Interviewer: The target is a DUF1934 domain-containing protein from Lactobacillaceae: MENNRIDVNVDLDMSVFQAGEMTHTKISEPGRFTRMGKSSYLTFNETMENNESASILVKITENGEIHLKREAKQNNLASMLYFTHHDHNSASVHSEYGVMQMKTYTKDSLVEIKDKPLQGKINIDYDLIYDDNIVGNYKFRLIFGV

The starting minibinder is: MSEEVKILFKLFREFKELVDSFFASNPESKEEFKELAKEASMEFAINFAAIFFGPGPKEPPDLEELREFLEELKKKPKRN

A model of the two together, with the target as the first chain:
Amino acid sequence: MENNRIDVNVDLDMSVFQAGEMTHTKISEPGRFTRMGKSSYLTFNETMENNESASILVKITENGEIHLKREAKQNNLASMLYFTHHDHNSASVHSEYGVMQMKTYTKDSLVEIKDKPLQGKINIDYDLIYDDNIVGNYKFRLIFGV
Amino acid sequence: MSEEVKILFKLFREFKELVDSFFASNPESKEEFKELAKEASMEFAINFAAIFFGPGPKEPPDLEELREFLEELKKKPKRN
């Protein structure tokens, strides 16, 4: 498992429309790509202003579902989002103080991964939903490669 | 940030308990309570989403506004 990791460069461009505001964030970090069974895994870190970091794991399942985990280790917090193309799935925050549960609705998704050289693209257009209300609209745009 | 997240979860738990208890006692609750509960619920969801599901937060969550929603909900009668 650990021996099959491939070092990559990760560029993430995230657009968020929430509470009447549009925000746009770009992240450029080194990461690692691993295939394991019929699933693919991309890991990278997000370094924040106060030297805190979050680890990010993107899993692509055999069936084309996308799982996104973000873990802030210094705070013992984890968030997990699950995306099913043109369908609803779940979003949750887990902490020692409780769990907050929402839903995703994936309006569109695309995964393209090529070898020789390793290069990939992961795009997700989704809504976060709480109590049947849209909390925000998200455009996740990620590329990675050697 | 850890303390604000702790308080956010405590307020959210209190909010959920208050709303669940009220609707258990008042299945045909008044529209005013439903509207205020909706507003509070959305404010919690926005804060959680900004902190955990999007780009990092620009500011700590607005805990005072959330506390104000809870106090308003506590003032509503259980049955009218």

Designer: All structures and binding changes here are computed predictions, not observations.

Interviewer: What do R13M, I51H and F53W do together?

Designer: Binder R13, in helix 1, hydrogen-bonds to the target's Y97 backbone. In helix 2, I51 grazes target R70, and F53 lies against a largely hydrophobic patch including L81, V93, M102 and L128. This design is predicted to bind more weakly. M13 loses the hydrogen bond, H51 makes no steady contact, and W53 reaches target Y138. No single mutation can be blamed.

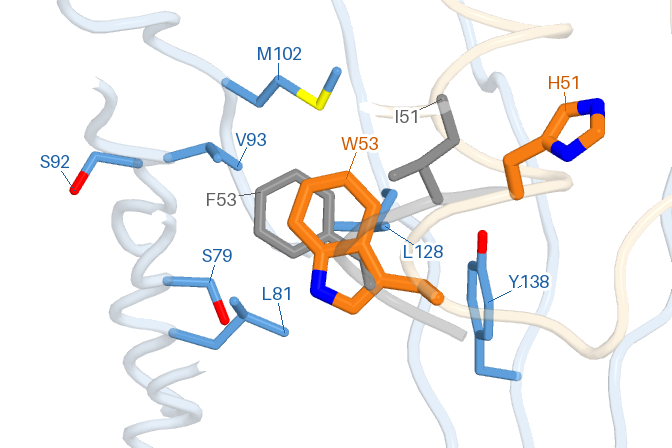
F53W and I51H, with old side chains gray, new ones orange, and target residues including L81, V93 and Y138 blue. Only one of the repeated predictions is pictured each time, with dashes for its possible hydrogen bonds; the text goes by what most predictions agree on, which may be fewer bonds.

Interviewer: And F12W, A45G and E68K?

Designer: F12, in helix 1, touches target M100 and Y130; A45, in helix 2, meets Y130 and V135; E68, in helix 3, has no steady partner. The combination is predicted to be severely damaging. No reliable binding arrangement emerges, leaving the cause unclear.

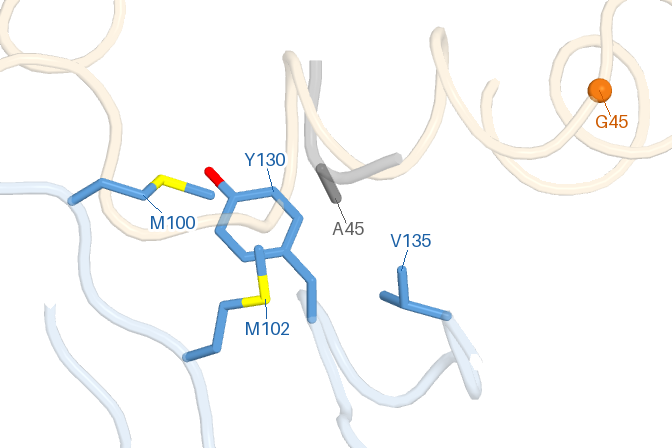
A45G, overlaid on the earlier pose, near target M100, M102, Y130 and V135.

Interviewer: What about F53I alone?

Designer: The ring spans the target's strands around V93, and replacing it is expected to reduce affinity. Isoleucine keeps target L81, V93 and L128 but loses S79, A91, S92 and M102. That smaller footprint probably hurts when little compensates.

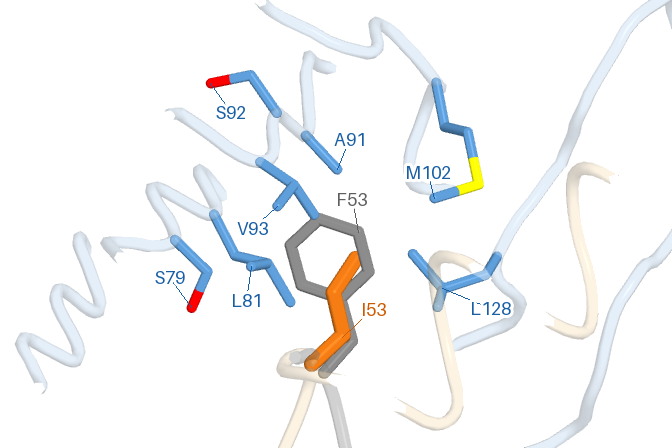
F53I with target S79, L81, V93, M102 and L128.

Interviewer: How does I46R fare?

Designer: I46, in helix 2, rests against target Q18 and hydrogen-bonds to it through the backbone. Predicted affinity hardly changes. Arginine keeps both interactions and adds target V135, but the starting design remains the baseline.

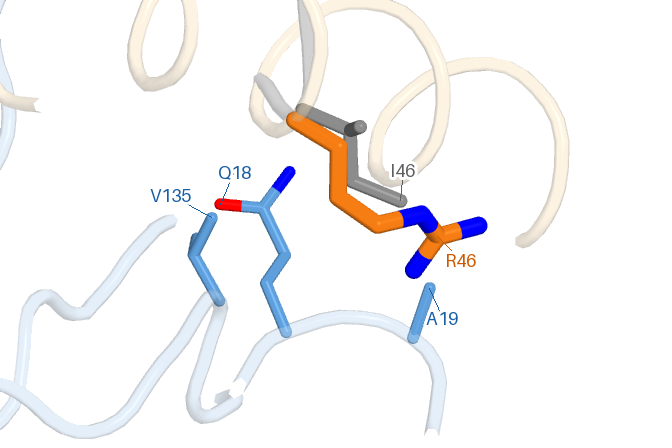
I46R with target Q18, A19 and V135.

Interviewer: And I51V?

Designer: I51 only brushes target R70. The mutation is expected to reduce affinity sharply. The binder cannot be placed confidently, and the contacts don't explain why one methylene matters so much.

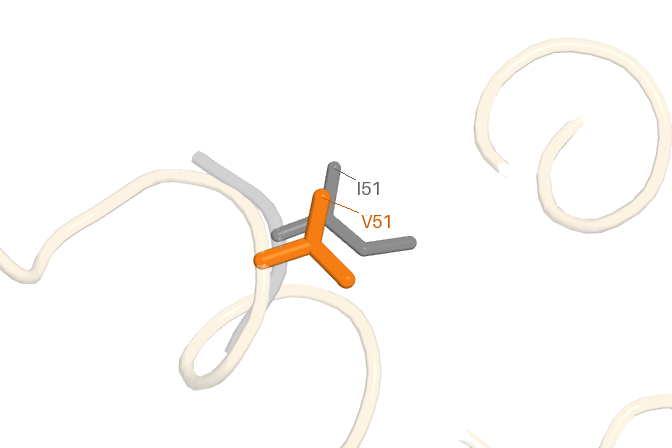
I51V, with no target residue close enough to draw.

Interviewer: What happens with F9Y, M42Q and F52W?

Designer: F9, in helix 1, covers target S95, Y97, G98 and V99. In helix 2, M42 touches target N133 and V135, while F52 meets L77 and V93. Far weaker binding is predicted, with no dependable pose. Added polarity or bulk could be responsible.

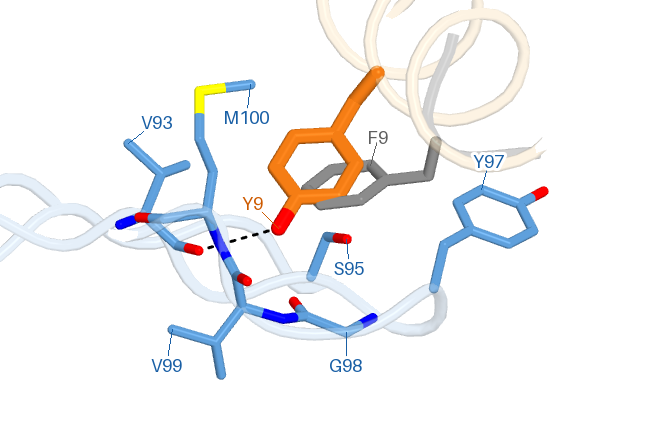
F9Y with target S95, Y97, G98 and V99.

Interviewer: And F48K?

Designer: F48, in helix 2, leans on target M100. Lysine is predicted to be highly damaging. No convincing complex forms, plausibly because a charged group suits this hydrophobic surface poorly.

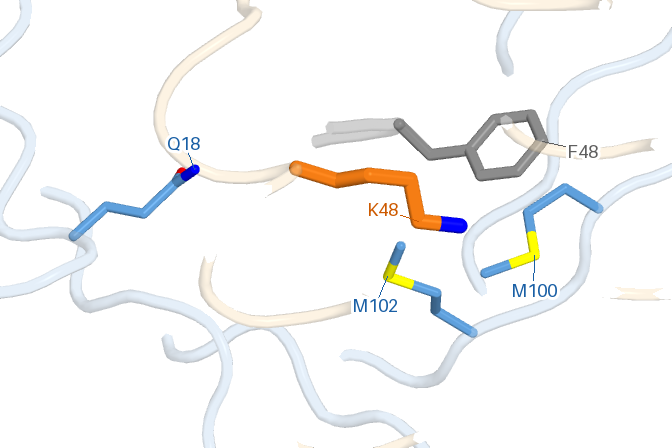
F48K, overlaid on the earlier pose, near target Q18, M100 and M102.

Interviewer: What does F52A do?

Designer: Besides touching target L77 and V93, F52 hydrogen-bonds through its backbone to S79. Alanine is expected to enhance affinity, and this becomes the baseline. Those contacts survive, while binder A45 gains target M102, binder I51 gains target L77, and the binder's G54 backbone bonds to target R70. Removing the ring may let the helix settle closer.

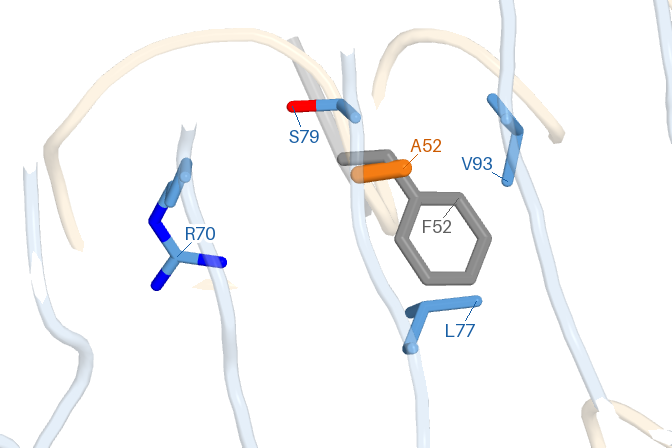
F52A with target R70, L77, S79 and V93.

Interviewer: What about I46R on this baseline?

Designer: I46 now touches target A19 as well as Q18. The mutation is predicted to be advantageous and is carried forward. Arginine keeps the backbone bond to Q18 and reaches target V135, as it did before. The contacts don't explain the different outcome, though F52A may have altered the fit.

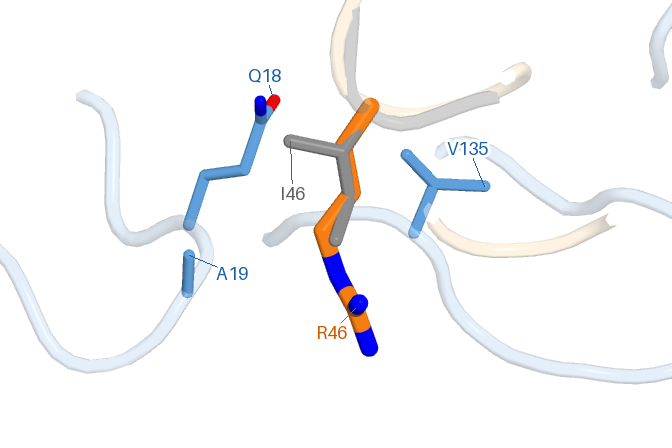
I46R beside target Q18, A19 and V135.

Interviewer: And S25K, F53I and G54N together?

Designer: S25, in helix 1, has no steady contact, F53 covers the target's V93 patch, and loop residue G54 bonds to target R70. This design is predicted to bind more tightly, so all three join the baseline. K25 stays unengaged and I53 again covers less, but N54 hydrogen-bonds to target Q18 and Y138. Its amide may outweigh the lost packing, although no design isolates it.

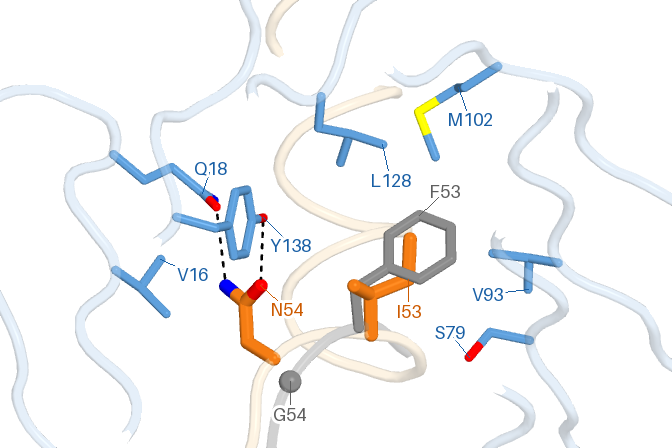
F53I and G54N with target Q18, V93, L128 and Y138.

Interviewer: How about S2K, S41A and A45G?

Designer: S2, in helix 1, skims target Y97. In helix 2, S41 and A45 touch target Y130, and A45 also meets V135. The set is predicted to be tolerated, without gain, and isn't kept. K2 forms a salt bridge with target E96, A41 retains Y130, and G45 makes only faint contact. Gains and losses may cancel.

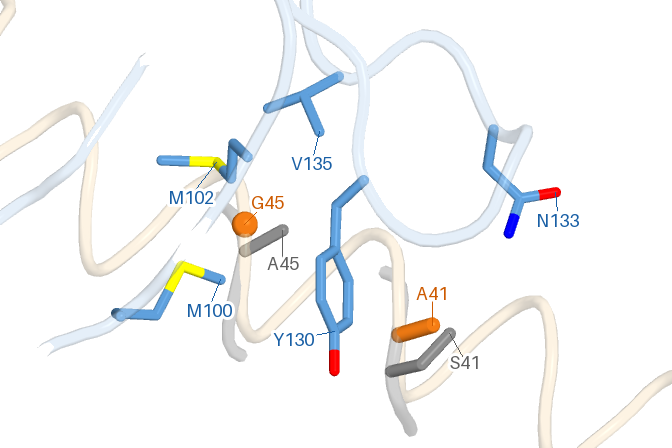
A45G and S41A with target M100, Y130, N133 and V135.

Interviewer: What follows from F9W, L18I and I51R?

Designer: F9 sits against the target's Y97 region, L18 in helix 1 lacks a steady partner, and I51 touches target L77. Affinity is expected to fall. W9 adds a hydrogen bond to target S95, I18 remains unengaged, and R51 trades L77 for a backbone bond to target R70. Losing that hydrophobic contact may contribute.

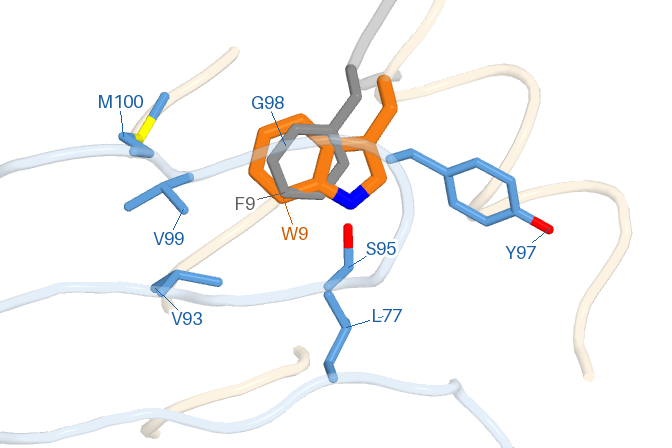
F9W with target L77, S95, Y97 and M100.

Interviewer: And A45G by itself?

Designer: A45 contacts target Y130 and V135. Predicted binding is about the same, so the baseline stands. Glycine barely reaches the target, and binder R46 loses its bond to target Q18, while binder K38 picks up target N133. The methyl group seems dispensable here.

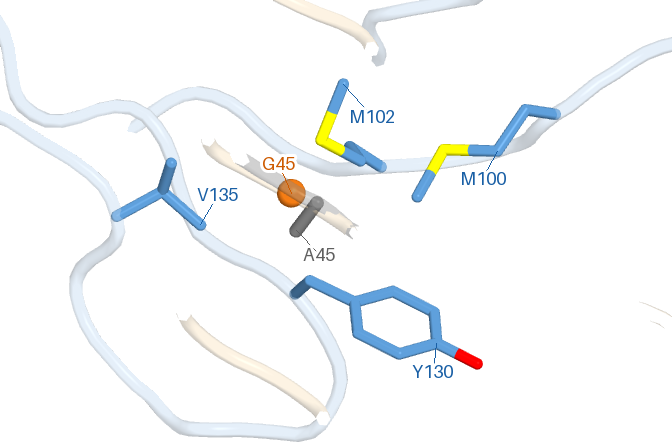
A45G with target M100, M102, Y130 and V135.

Interviewer: What about F12W alone?

Designer: F12 lies against target M100 and Y130. Tryptophan is predicted to be tolerated but no better, and is dropped. It keeps M100 and loses Y130, so the larger ring apparently adds little.

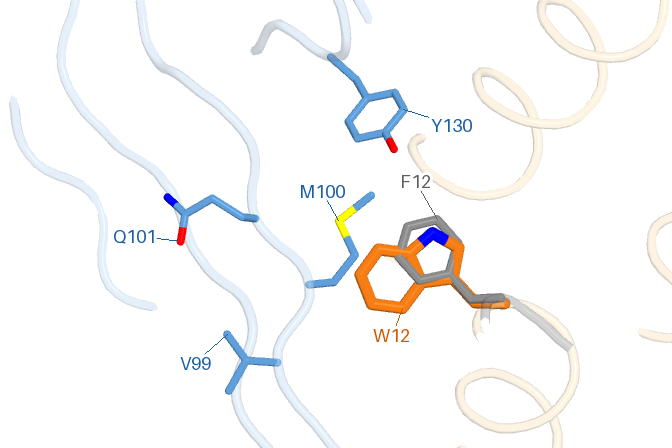
F12W with target V99, M100, Q101 and Y130.

Interviewer: And M42I?

Designer: M42 meets target N133 and V135. Expected affinity holds level, and methionine stays. Isoleucine retains only N133, but binder R46 takes up V135, perhaps compensating.

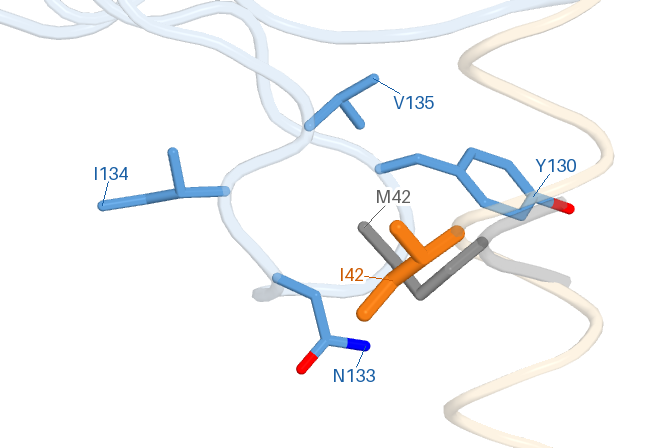
M42I with target Y130, N133, I134 and V135.

Interviewer: What does S2K do alone?

Designer: S2 has only glancing contact with target Y97. The mutation is predicted to be neutral and isn't adopted. Lysine touches target N75 without the E96 salt bridge, suggesting that pairing is no dependable anchor.

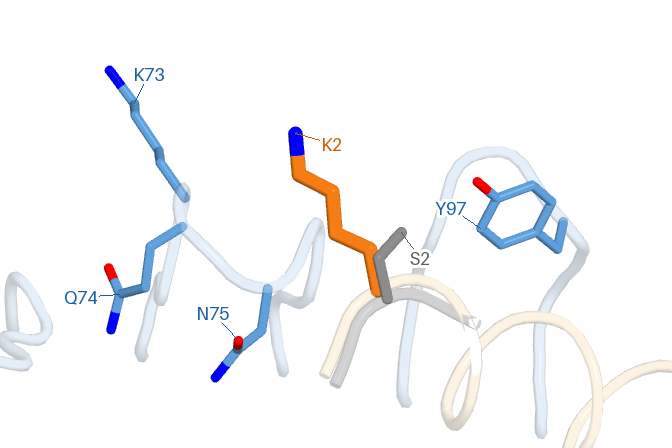
S2K with target K73, Q74, N75 and Y97.

Interviewer: And V5L, F9W and R46N?

Designer: V5, in helix 1, touches target L77 and Y97, F9 covers the Y97 region, and R46 holds target Q18. The design is predicted to bind more weakly. L5 swaps target Y97 for N75, while W9 and N46 add hydrogen bonds to target S95 and Q18, respectively. The contacts don't explain the decline. Both designs containing W9 fare worse, but neither isolates it.

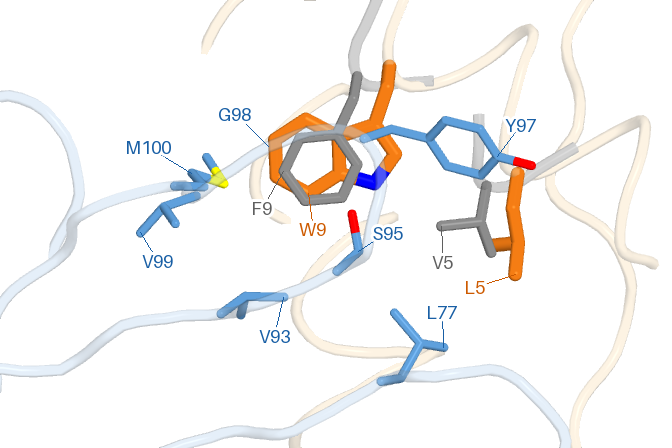
F9W and V5L with target L77, S95, Y97 and M100.

Interviewer: Which design is best overall?

Designer: The one carrying S25K, I46R, F52A, F53I and G54N. It has a confidently modelled interface and is predicted to bind far more tightly than the start: MSEEVKILFKLFREFKELVDSFFAKNPESKEEFKELAKEASMEFARNFAAIAINPGPKEPPDLEELREFLEELKKKPKRN

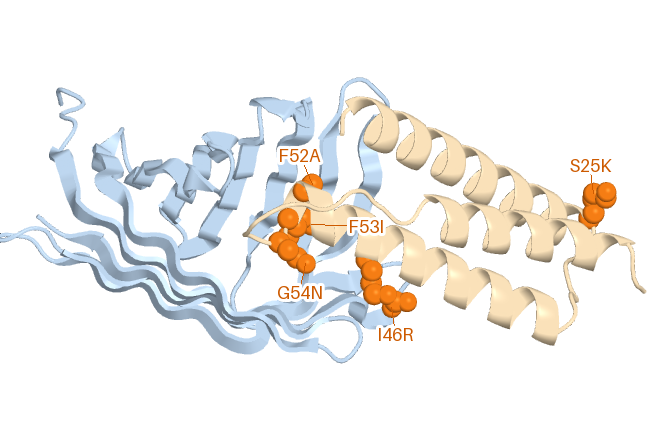
The final complex, with target pale blue, binder pale orange, and side chains that differ from the start as orange spheres.

Interviewer: What does this target want from a binder?

Designer: The predictions favor a hydrophobic face with hydrogen bonds alongside. In helix 1, binder V5 and F9 cover the target's Y97 region, R13 bonds to its backbone, and an aromatic residue at 12 meets target M100. In helix 2, they favor phenylalanine at 48 against target V93 and M100, isoleucine at 51 against L77, and a small alanine at 52, whose backbone bonds to S79.

Binder position 53 supplies a hydrophobic side chain for target L81, V93 and L128, with isoleucine favored only in the combination that includes N54, the bridge between target Q18 and Y138. Arginine at 46 is predicted to help once A52 is present, while positions 2, 42 and 45 allow some variation.

The predictions argue against lysine at 48, shortening I51 and bulk at 52, and less certainly against replacing F9. Extra contacts alone don't ensure better predicted affinity, and a mutation's value can change with its neighbors.